User: The target is a thioredoxin domain-containing protein from Desulfovibrio: MFRALALWMFLMLAAVPAWAQSAPSGLLTDLELPGPLTREQADYLGVPKDAASFRLSEIKGEYLLLEVFSMYCPHCQREAARVNELYQAVAASPYAGRILFLGLGAGNSVFEVEVFRKQYKVPFPLFADPDFLIHKAVGQVGTPCFLFLKLPGGGQGLPILDSLIGGFGDTQAFLQRLVRAGRIEK

The starting design is a 68-residue minibinder: GFLEDMKMPDPGSPEEARRFAKKFVDVALNPDNTIKPEARAGFAKLAKMLPARYEAVERELRERLARA

Modelled complex:
């Protein structure tokens, strides 16, 4: 199938479900992610290295940008460099260290997540979700999906400050969108 | 999900496909060039989901095994 043809048919089908996927809103369940973590991952997230699992609420930070992706998702592959650019843009901004990044590989094994990480040189932690259990808990969203979360959250979950299904476009514009959504002061 | 049901065209250039193939094989093989158990399902899944990427992976694997 020619790429133009597949994209065209996708647009035709998407017209039928114009109301289809609303981006997640409200509270995100305090998801449990698998360990063990590398030292680098544990240091970045502020979570004990040897934990068998950890919850999002245990991450030491102010805000978390969670990307739901798949190694097999062509849109995710095309956007990977842009997400890395956003990561670097945060580090180069007045908001350095205040937005942590984390990726969840929907339906991906540890192997598939590692391939994606190495191929696209992803600078932040990626986690496997081989049975779609965590993906189901976030609403079975299409990929890529970005959830901007307030840390550490409360007993009822983590506030979703902003969310987006699909690519986010201009990196600096998206950074400012997150800053506004979090009401983040310099 | 939705993306899995569409046999999506491979993104990027031939150079990106070759880089992908090298990374895939690097992650898939033990130091003795045997395939890691956790990687075996990934070959079949890649062939189904991204066939052009699989062709590049298969070529890379053959080249490595021939040099070993």
């Amino acid at each position: 199938m020619f790429r133009a043809l597949a994209l065209w048919m996708f647009l035709m089908l998407a017209a039928v479900p114009a109301w289809a996927q609303s981006a997640p809103s409200g509270l995100l369940t305090d998801l449990e992610l698998p360990g063990p973590l590398t030292r680098e991952q544990a240091d970045y997230l502020g979570v004990p290295k040897d934990a068998a699992s950890f919850r999002l609420s245990e991450i030491k930070g102010e805000y978390l940008l969670l990307e739901v992706f798949s190694m097999y998702c062509p849109h995710c592959q095309r956007e990977a460099a842009r997400v890395n650019e956003l990561y670097q843009a945060v580090a180069a901004s007045p908001y350095a260290g205040r937005i942590l990044f984390l990726g969840l590989g929907a339906g991906n094994s540890v192997f598939e997540v590692e391939v994606f990480r190495k191929q696209y040189k992803v600078p932040f932690p990626l986690f496997a979700d081989p049975d779609f259990l965590i993906h189901k808990a976030v609403g079975q969203v299409g990929t890529p999906c970005f959830l901007f979360l307030k840390l550490p959250g409360g007993g009822q979950g983590l506030p979703i400050l902003d969310s987006l299904i699909g690519g986010f476009g201009d990196t600096q514009a998206f950074l400012q969108r997150l800053v506004r959504a979090g009401r983040i002061e310099k | 999900g939705f993306l899995e049901d569409m046999k999506m065209p491979d993104p990027g250039s031939p150079e990106e496909a070759r880089r992908f193939a090298k990374k895939f094989v690097d992650v898939a093989l033990n130091p003795d060039n045997t395939i890691k158990p956790e990687a075996r399902a990934g070959f079949a899944k890649l062939a189904k989901m991204l066939p052009a990427r699989y062709e590049a992976v298969e070529r890379e694997l053959r080249e490595r095994l021939a040099r070993a």

How does it sit?

Expert: The structures and effects here are all computed, with no experimental confirmation. The binder's second helix lies against target Met71, Phe111, Glu114, Val115, Lys118 and Gln119. Its third helix meets target Tyr72, Phe111 and Glu112, and an early loop rests on target Pro74 and Arg78.

User: Binder Ala28 packs against target Phe111. How would the affinity of an Ala28Leu mutant compare?

Expert: It is predicted to be far lower. No reliable bound arrangement emerges, perhaps because leucine is too large for the space beside the ring.

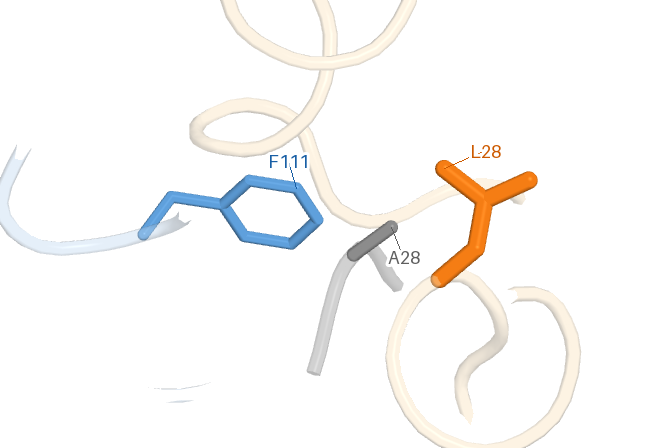
Ala28Leu beside target Phe111, with the old side chain in gray, the new one in orange and target residues in blue. Each close-up shows one of several predicted models, with close polar atoms joined by dashes; the description keeps to bonds found in a majority of the models.

User: Binder Gly42 only grazes target Tyr72, Phe111 and Glu112. Is Gly42Ile neutral?

Expert: Yes, roughly, in the prediction. Isoleucine packs against target Phe111 and Glu112, but the binder shifts and its Leu46 leaves target Tyr72. Gains and losses may cancel, and the parent sequence stays.

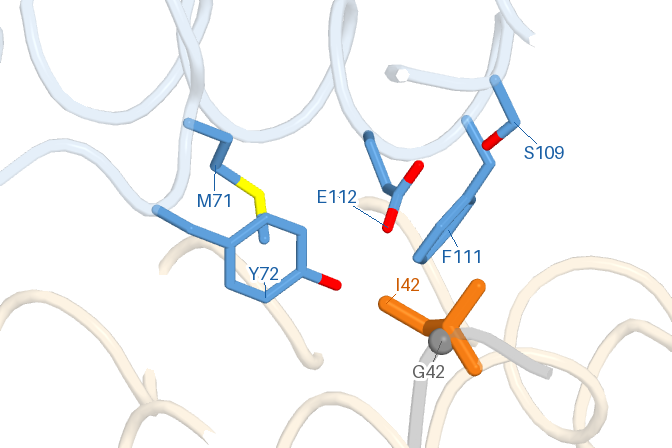
Gly42Ile with target Tyr72, Phe111 and Glu112.

User: Does Gly42Ser, at that same lightly touching position, increase binding, decrease it or leave it unchanged?

Expert: Predicted binding increases, and this mutant becomes the parent sequence. Serine packs against the same two target residues as isoleucine and also hydrogen-bonds to target Glu112, while a shift brings binder Glu38 onto target Phe111. A small hydroxyl probably suits the neighboring carboxylate better than hydrocarbon does.

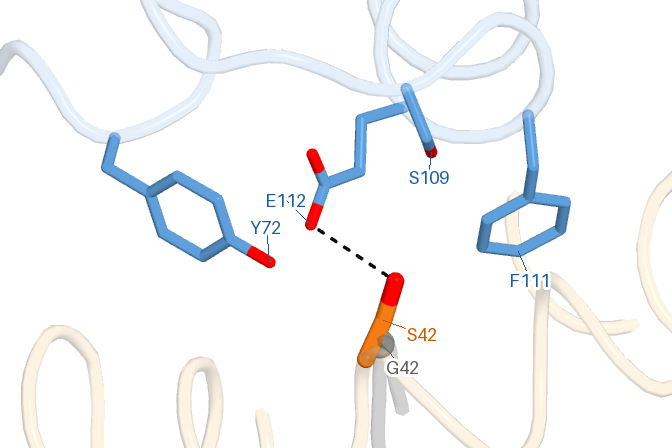
Gly42Ser with target Tyr72, Phe111 and Glu112.

User: Binder Val27 sits against target Phe111, Glu114, Val115 and Lys118. What would you expect from Val27Leu?

Expert: It is expected to strengthen binding, so it joins the parent sequence. Leucine keeps the same partners, though the binder shifts and its Glu38 leaves target Phe111. The longer nonpolar side chain may fill this patch more snugly.

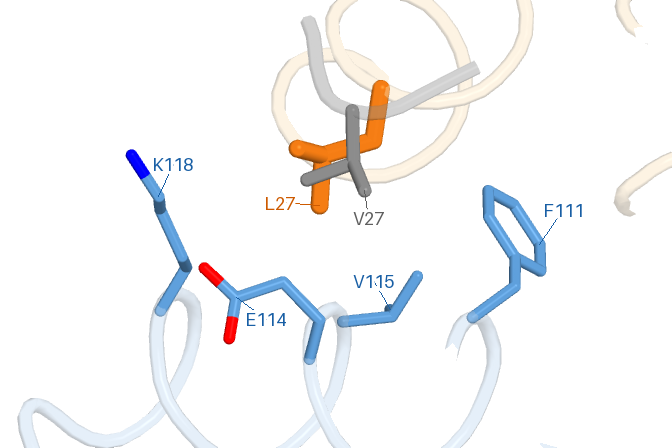
Val27Leu among target Phe111, Glu114, Val115 and Lys118.

User: Binder Ala28 still rests on target Phe111. Imagine Ala28Leu in this new parent sequence: how does affinity compare?

Expert: Modelled affinity is again far lower. Despite its size, leucine hardly reaches target Phe111. Both results suggest that this close approach needs a small residue.

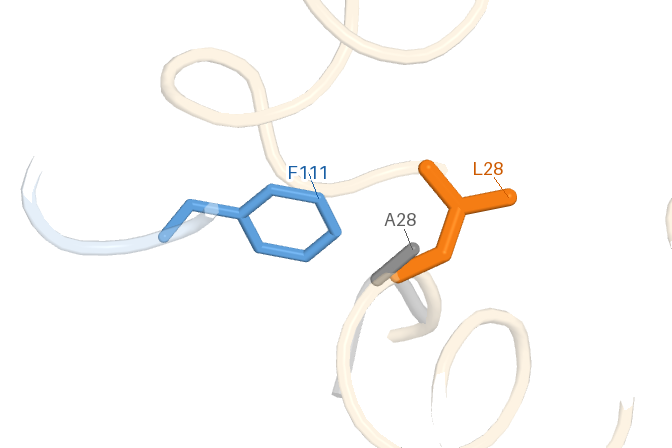
Ala28Leu near target Phe111, with the old binder laid onto the new pose.

User: Is Leu27Arg neutral, given the leucine's contacts with target Phe111, Glu114, Val115 and Lys118?

Expert: No, it is predicted to be very detrimental, and the binder has no dependable placement. Arginine could in principle pair with target Glu114, but it probably puts charge against a largely nonpolar patch, near the like charge of target Lys118.

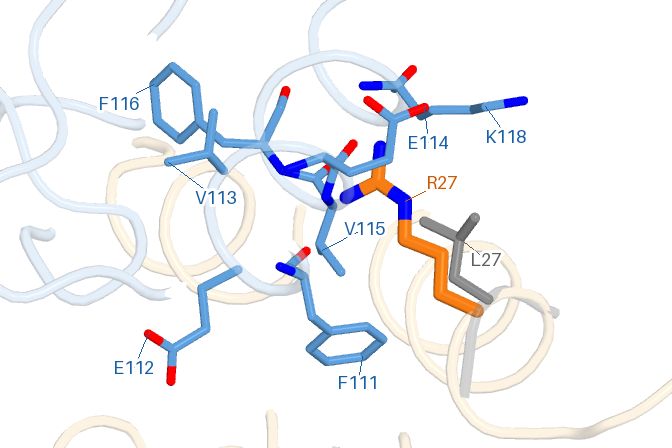
Leu27Arg laid onto the earlier design's pose, near target Phe111, Glu114, Val115 and Lys118.

User: Binder Met8 now just brushes target Arg78, and binder Lys23 packs against target Lys118 and Gln119. How would you classify binding with Met8Phe + Lys23Ser?

Expert: Increased, by prediction, and both replacements carry forward. The binder shifts, with Phe8 against target Ala81 and Tyr120 and Ser23 against target Lys118. Binder Arg19 gains a hydrogen bond to the backbone of target Gln119, and binder Asp26 packs against target Lys118. The ring may add useful burial, and losing the lysine may ease repulsion, but their shares cannot be separated.

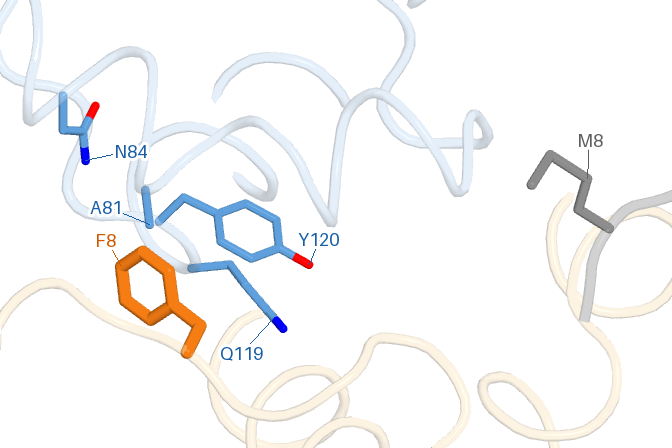
Met8Phe near target Ala81 and Tyr120, with the old binder laid onto the new pose.

User: Binder Asp26 forms a salt bridge with target Lys118. What should Asp26His do?

Expert: It is expected to weaken binding greatly. Histidine scarcely meets the lysine, and the binder moves, taking its Phe8 off target Ala81 and Tyr120 and its Pro11 off target Gln77. The lost charge pair may have steadied the whole arrangement.

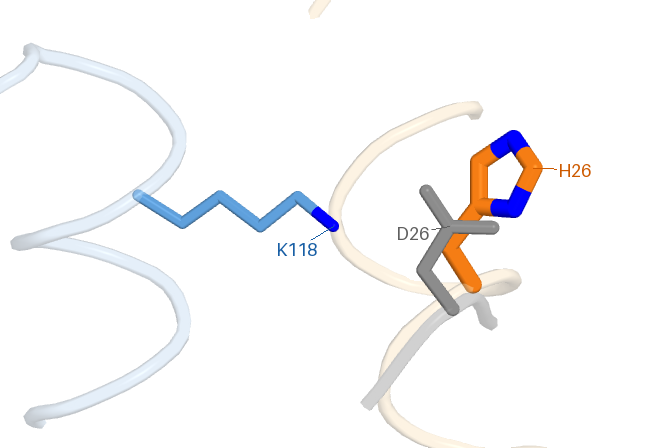
Asp26His beside target Lys118.

User: Binder Glu16 hydrogen-bonds to target Gln119 and Tyr120. How would a Glu16Phe mutant compare?

Expert: Its computed affinity is far lower. The ring packs against both residues but cannot replace those bonds. Binder Phe20 also loses its backbone hydrogen bond to target Gln119, and binder Asp26 its packing against target Lys118. This site seems to need a hydrogen-bond acceptor.

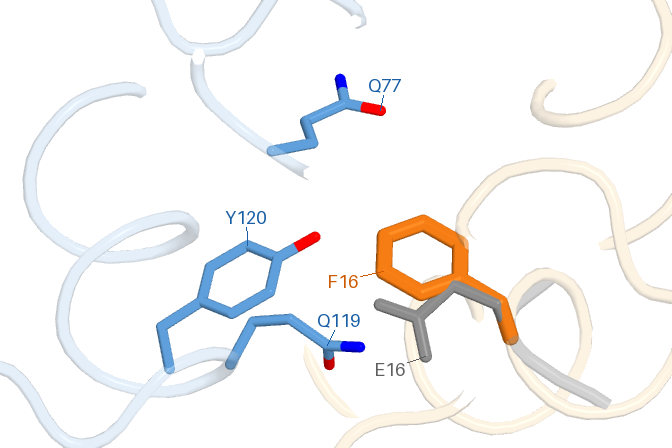
Glu16Phe with target Gln77, Gln119 and Tyr120.

User: Back at binder Leu27, amid target Phe111, Glu114, Val115 and Lys118, is Leu27Lys neutral?

Expert: No, the predicted harm is large. As with arginine, no convincing complex forms, which again suggests that the patch rejects positive charge.

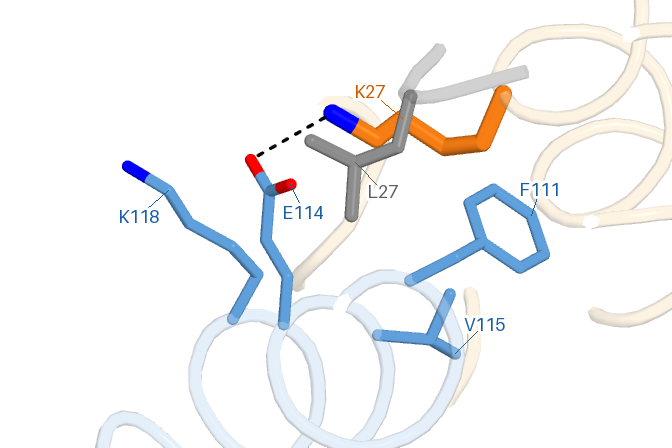
Leu27Lys among target Phe111, Glu114, Val115 and Lys118.

User: Asp26Arg replaces the binder's salt-bridge partner for target Lys118. Is binding increased, decreased or unchanged?

Expert: It is sharply decreased in the model. Arginine finds no lasting partner, and although the shifted binder makes other contacts, its Phe8 and Pro11 lose the same ones as with histidine. Both mutants point to the value of the acid, and here like charges may also repel.

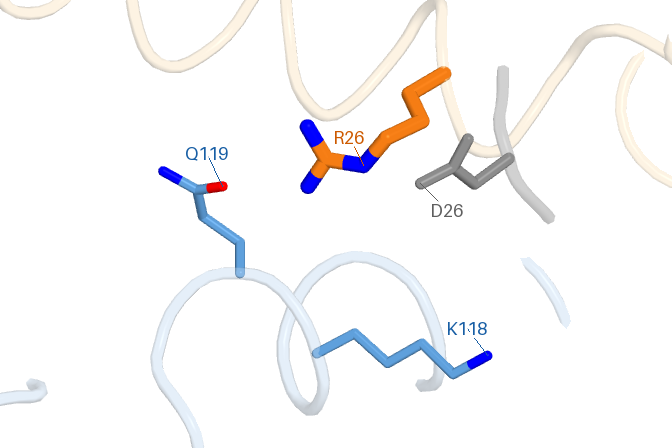
Asp26Arg near target Lys118 and Gln119.

User: Binder Leu27 covers the patch around target Phe111 and Val115, and binder Met49 lies on target Tyr72. What do you expect of Leu27Gly + Met49Lys?

Expert: Much weaker predicted binding. Glycine only skims target Phe111, while lysine still lies on target Tyr72. The binder shifts, moving its Phe8 to target Tyr72 and Cys73. Emptying the patch is a plausible cause, and glycine can also loosen a helix, but the lysine may contribute.

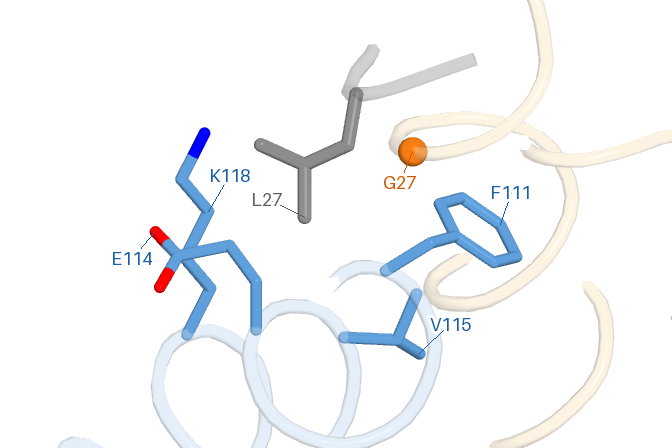
Leu27Gly with target Phe111, Glu114, Val115 and Lys118.

User: Binder Phe20 packs against target Met71, Val115 and Gln119, with a backbone hydrogen bond to the last. How would Phe20Tyr compare?

Expert: Predicted affinity is lower. Tyrosine keeps all those contacts, so they do not explain the drop. Nearby, binder Phe8 leaves target Tyr120 and binder Arg53 hydrogen-bonds to it, possibly an unfavorable trade.

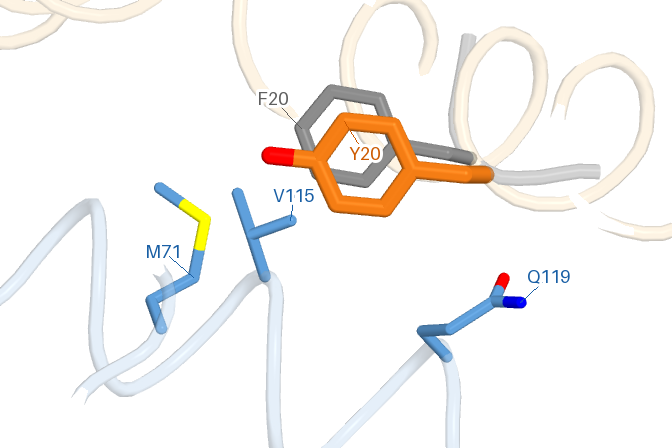
Phe20Tyr with target Met71, Val115 and Gln119.

User: Is Glu16Trp neutral, given the glutamate's hydrogen bonds to target Gln119 and Tyr120?

Expert: No, it is modelled as detrimental, though less so than phenylalanine. Tryptophan also swaps those bonds for packing, and binder Arg19 loses its bond to the backbone of target Gln119. Aromatic bulk appears a poor substitute for the carboxylate.

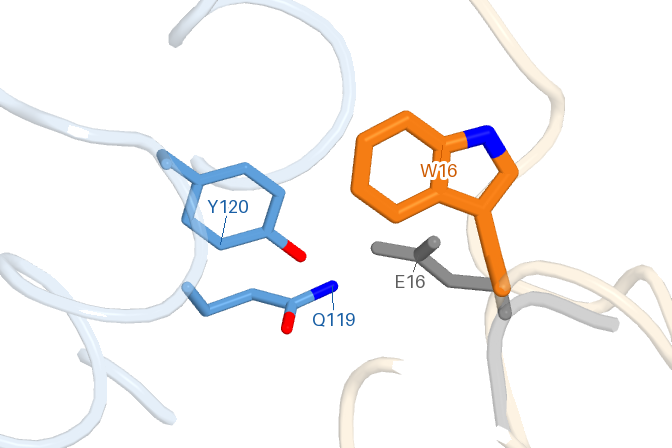
Glu16Trp with target Gln119 and Tyr120.

User: Binder Arg53 hydrogen-bonds to target Gln77. How would you classify Arg53Tyr?

Expert: Predicted binding is about unchanged, so the parent sequence stays. Tyrosine makes only glancing contact with target Gln77 and Tyr120, and binder Arg19 and Phe20 lose their hydrogen bonds to target Gln119. The contacts do not show why this costs so little.

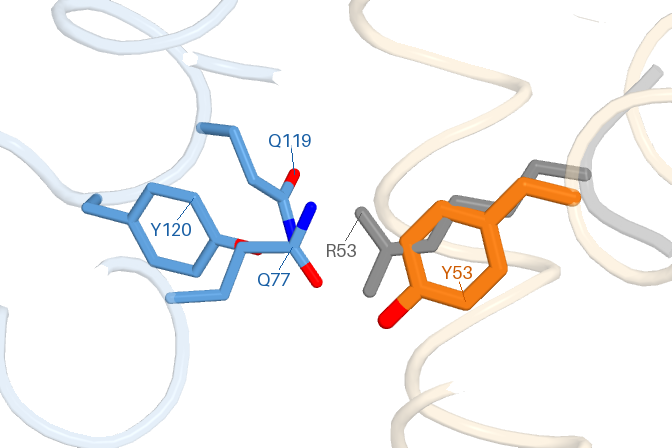
Arg53Tyr near target Gln77, Gln119 and Tyr120.

User: Binder Glu38 grazes target Phe111, and Arg53 has its bond to target Gln77. What should Glu38Ile + Arg53Leu do?

Expert: Probably little, according to the prediction, and neither replacement is kept. Isoleucine packs against target Phe111, while leucine hardly reaches target Gln77. The binder shifts, its Phe8 and Glu16 lose contacts with target Tyr120, and its Arg19 loses the bond to target Gln119. The new packing may offset these losses.

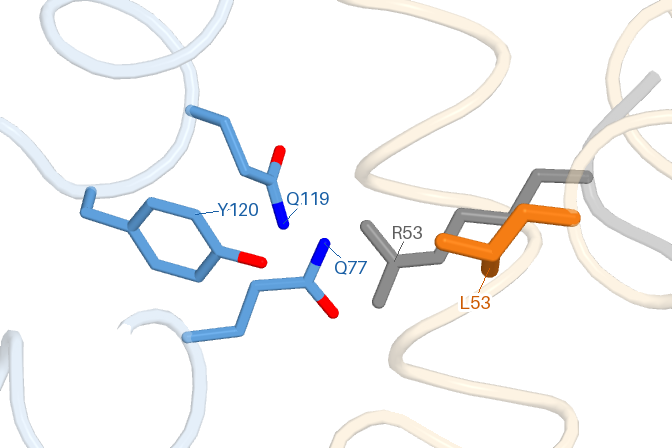
Arg53Leu near target Gln77, Gln119 and Tyr120.

User: Which design is best overall?

Expert: The one carrying Met8Phe + Lys23Ser + Val27Leu + Gly42Ser, which has a confidently modelled interface and is predicted to bind far better than the start: GFLEDMKFPDPGSPEEARRFAKSFVDLALNPDNTIKPEARASFAKLAKMLPARYEAVERELRERLARA

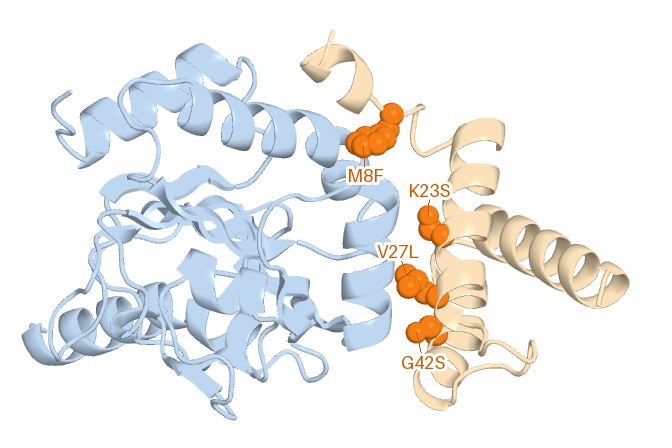
The whole final complex, with the target in pale blue, the binder in pale orange and side chains that differ from the start as orange spheres.

User: What does this target want from a binder?

Expert: The predictions favor a nonpolar center over target Met71, Phe111 and Val115, supplied by binder Phe20, Phe24, Leu27 and a small Ala28. Binder Leu46, Met49 and Leu50 cover target Tyr72.

Around that center, they favor matched polar partners on the binder: Asp26 for target Lys118, Glu16 for target Gln119 and Tyr120, and Ser42 alongside Lys45 for target Glu112. Binder Phe8 and Ser23 are favored as a pair, while Arg53 appears replaceable.

On the binder, they argue against extra bulk at position 28, positive charge at 27, removing the acid at 26, aromatic rings at 16 and tyrosine at 20.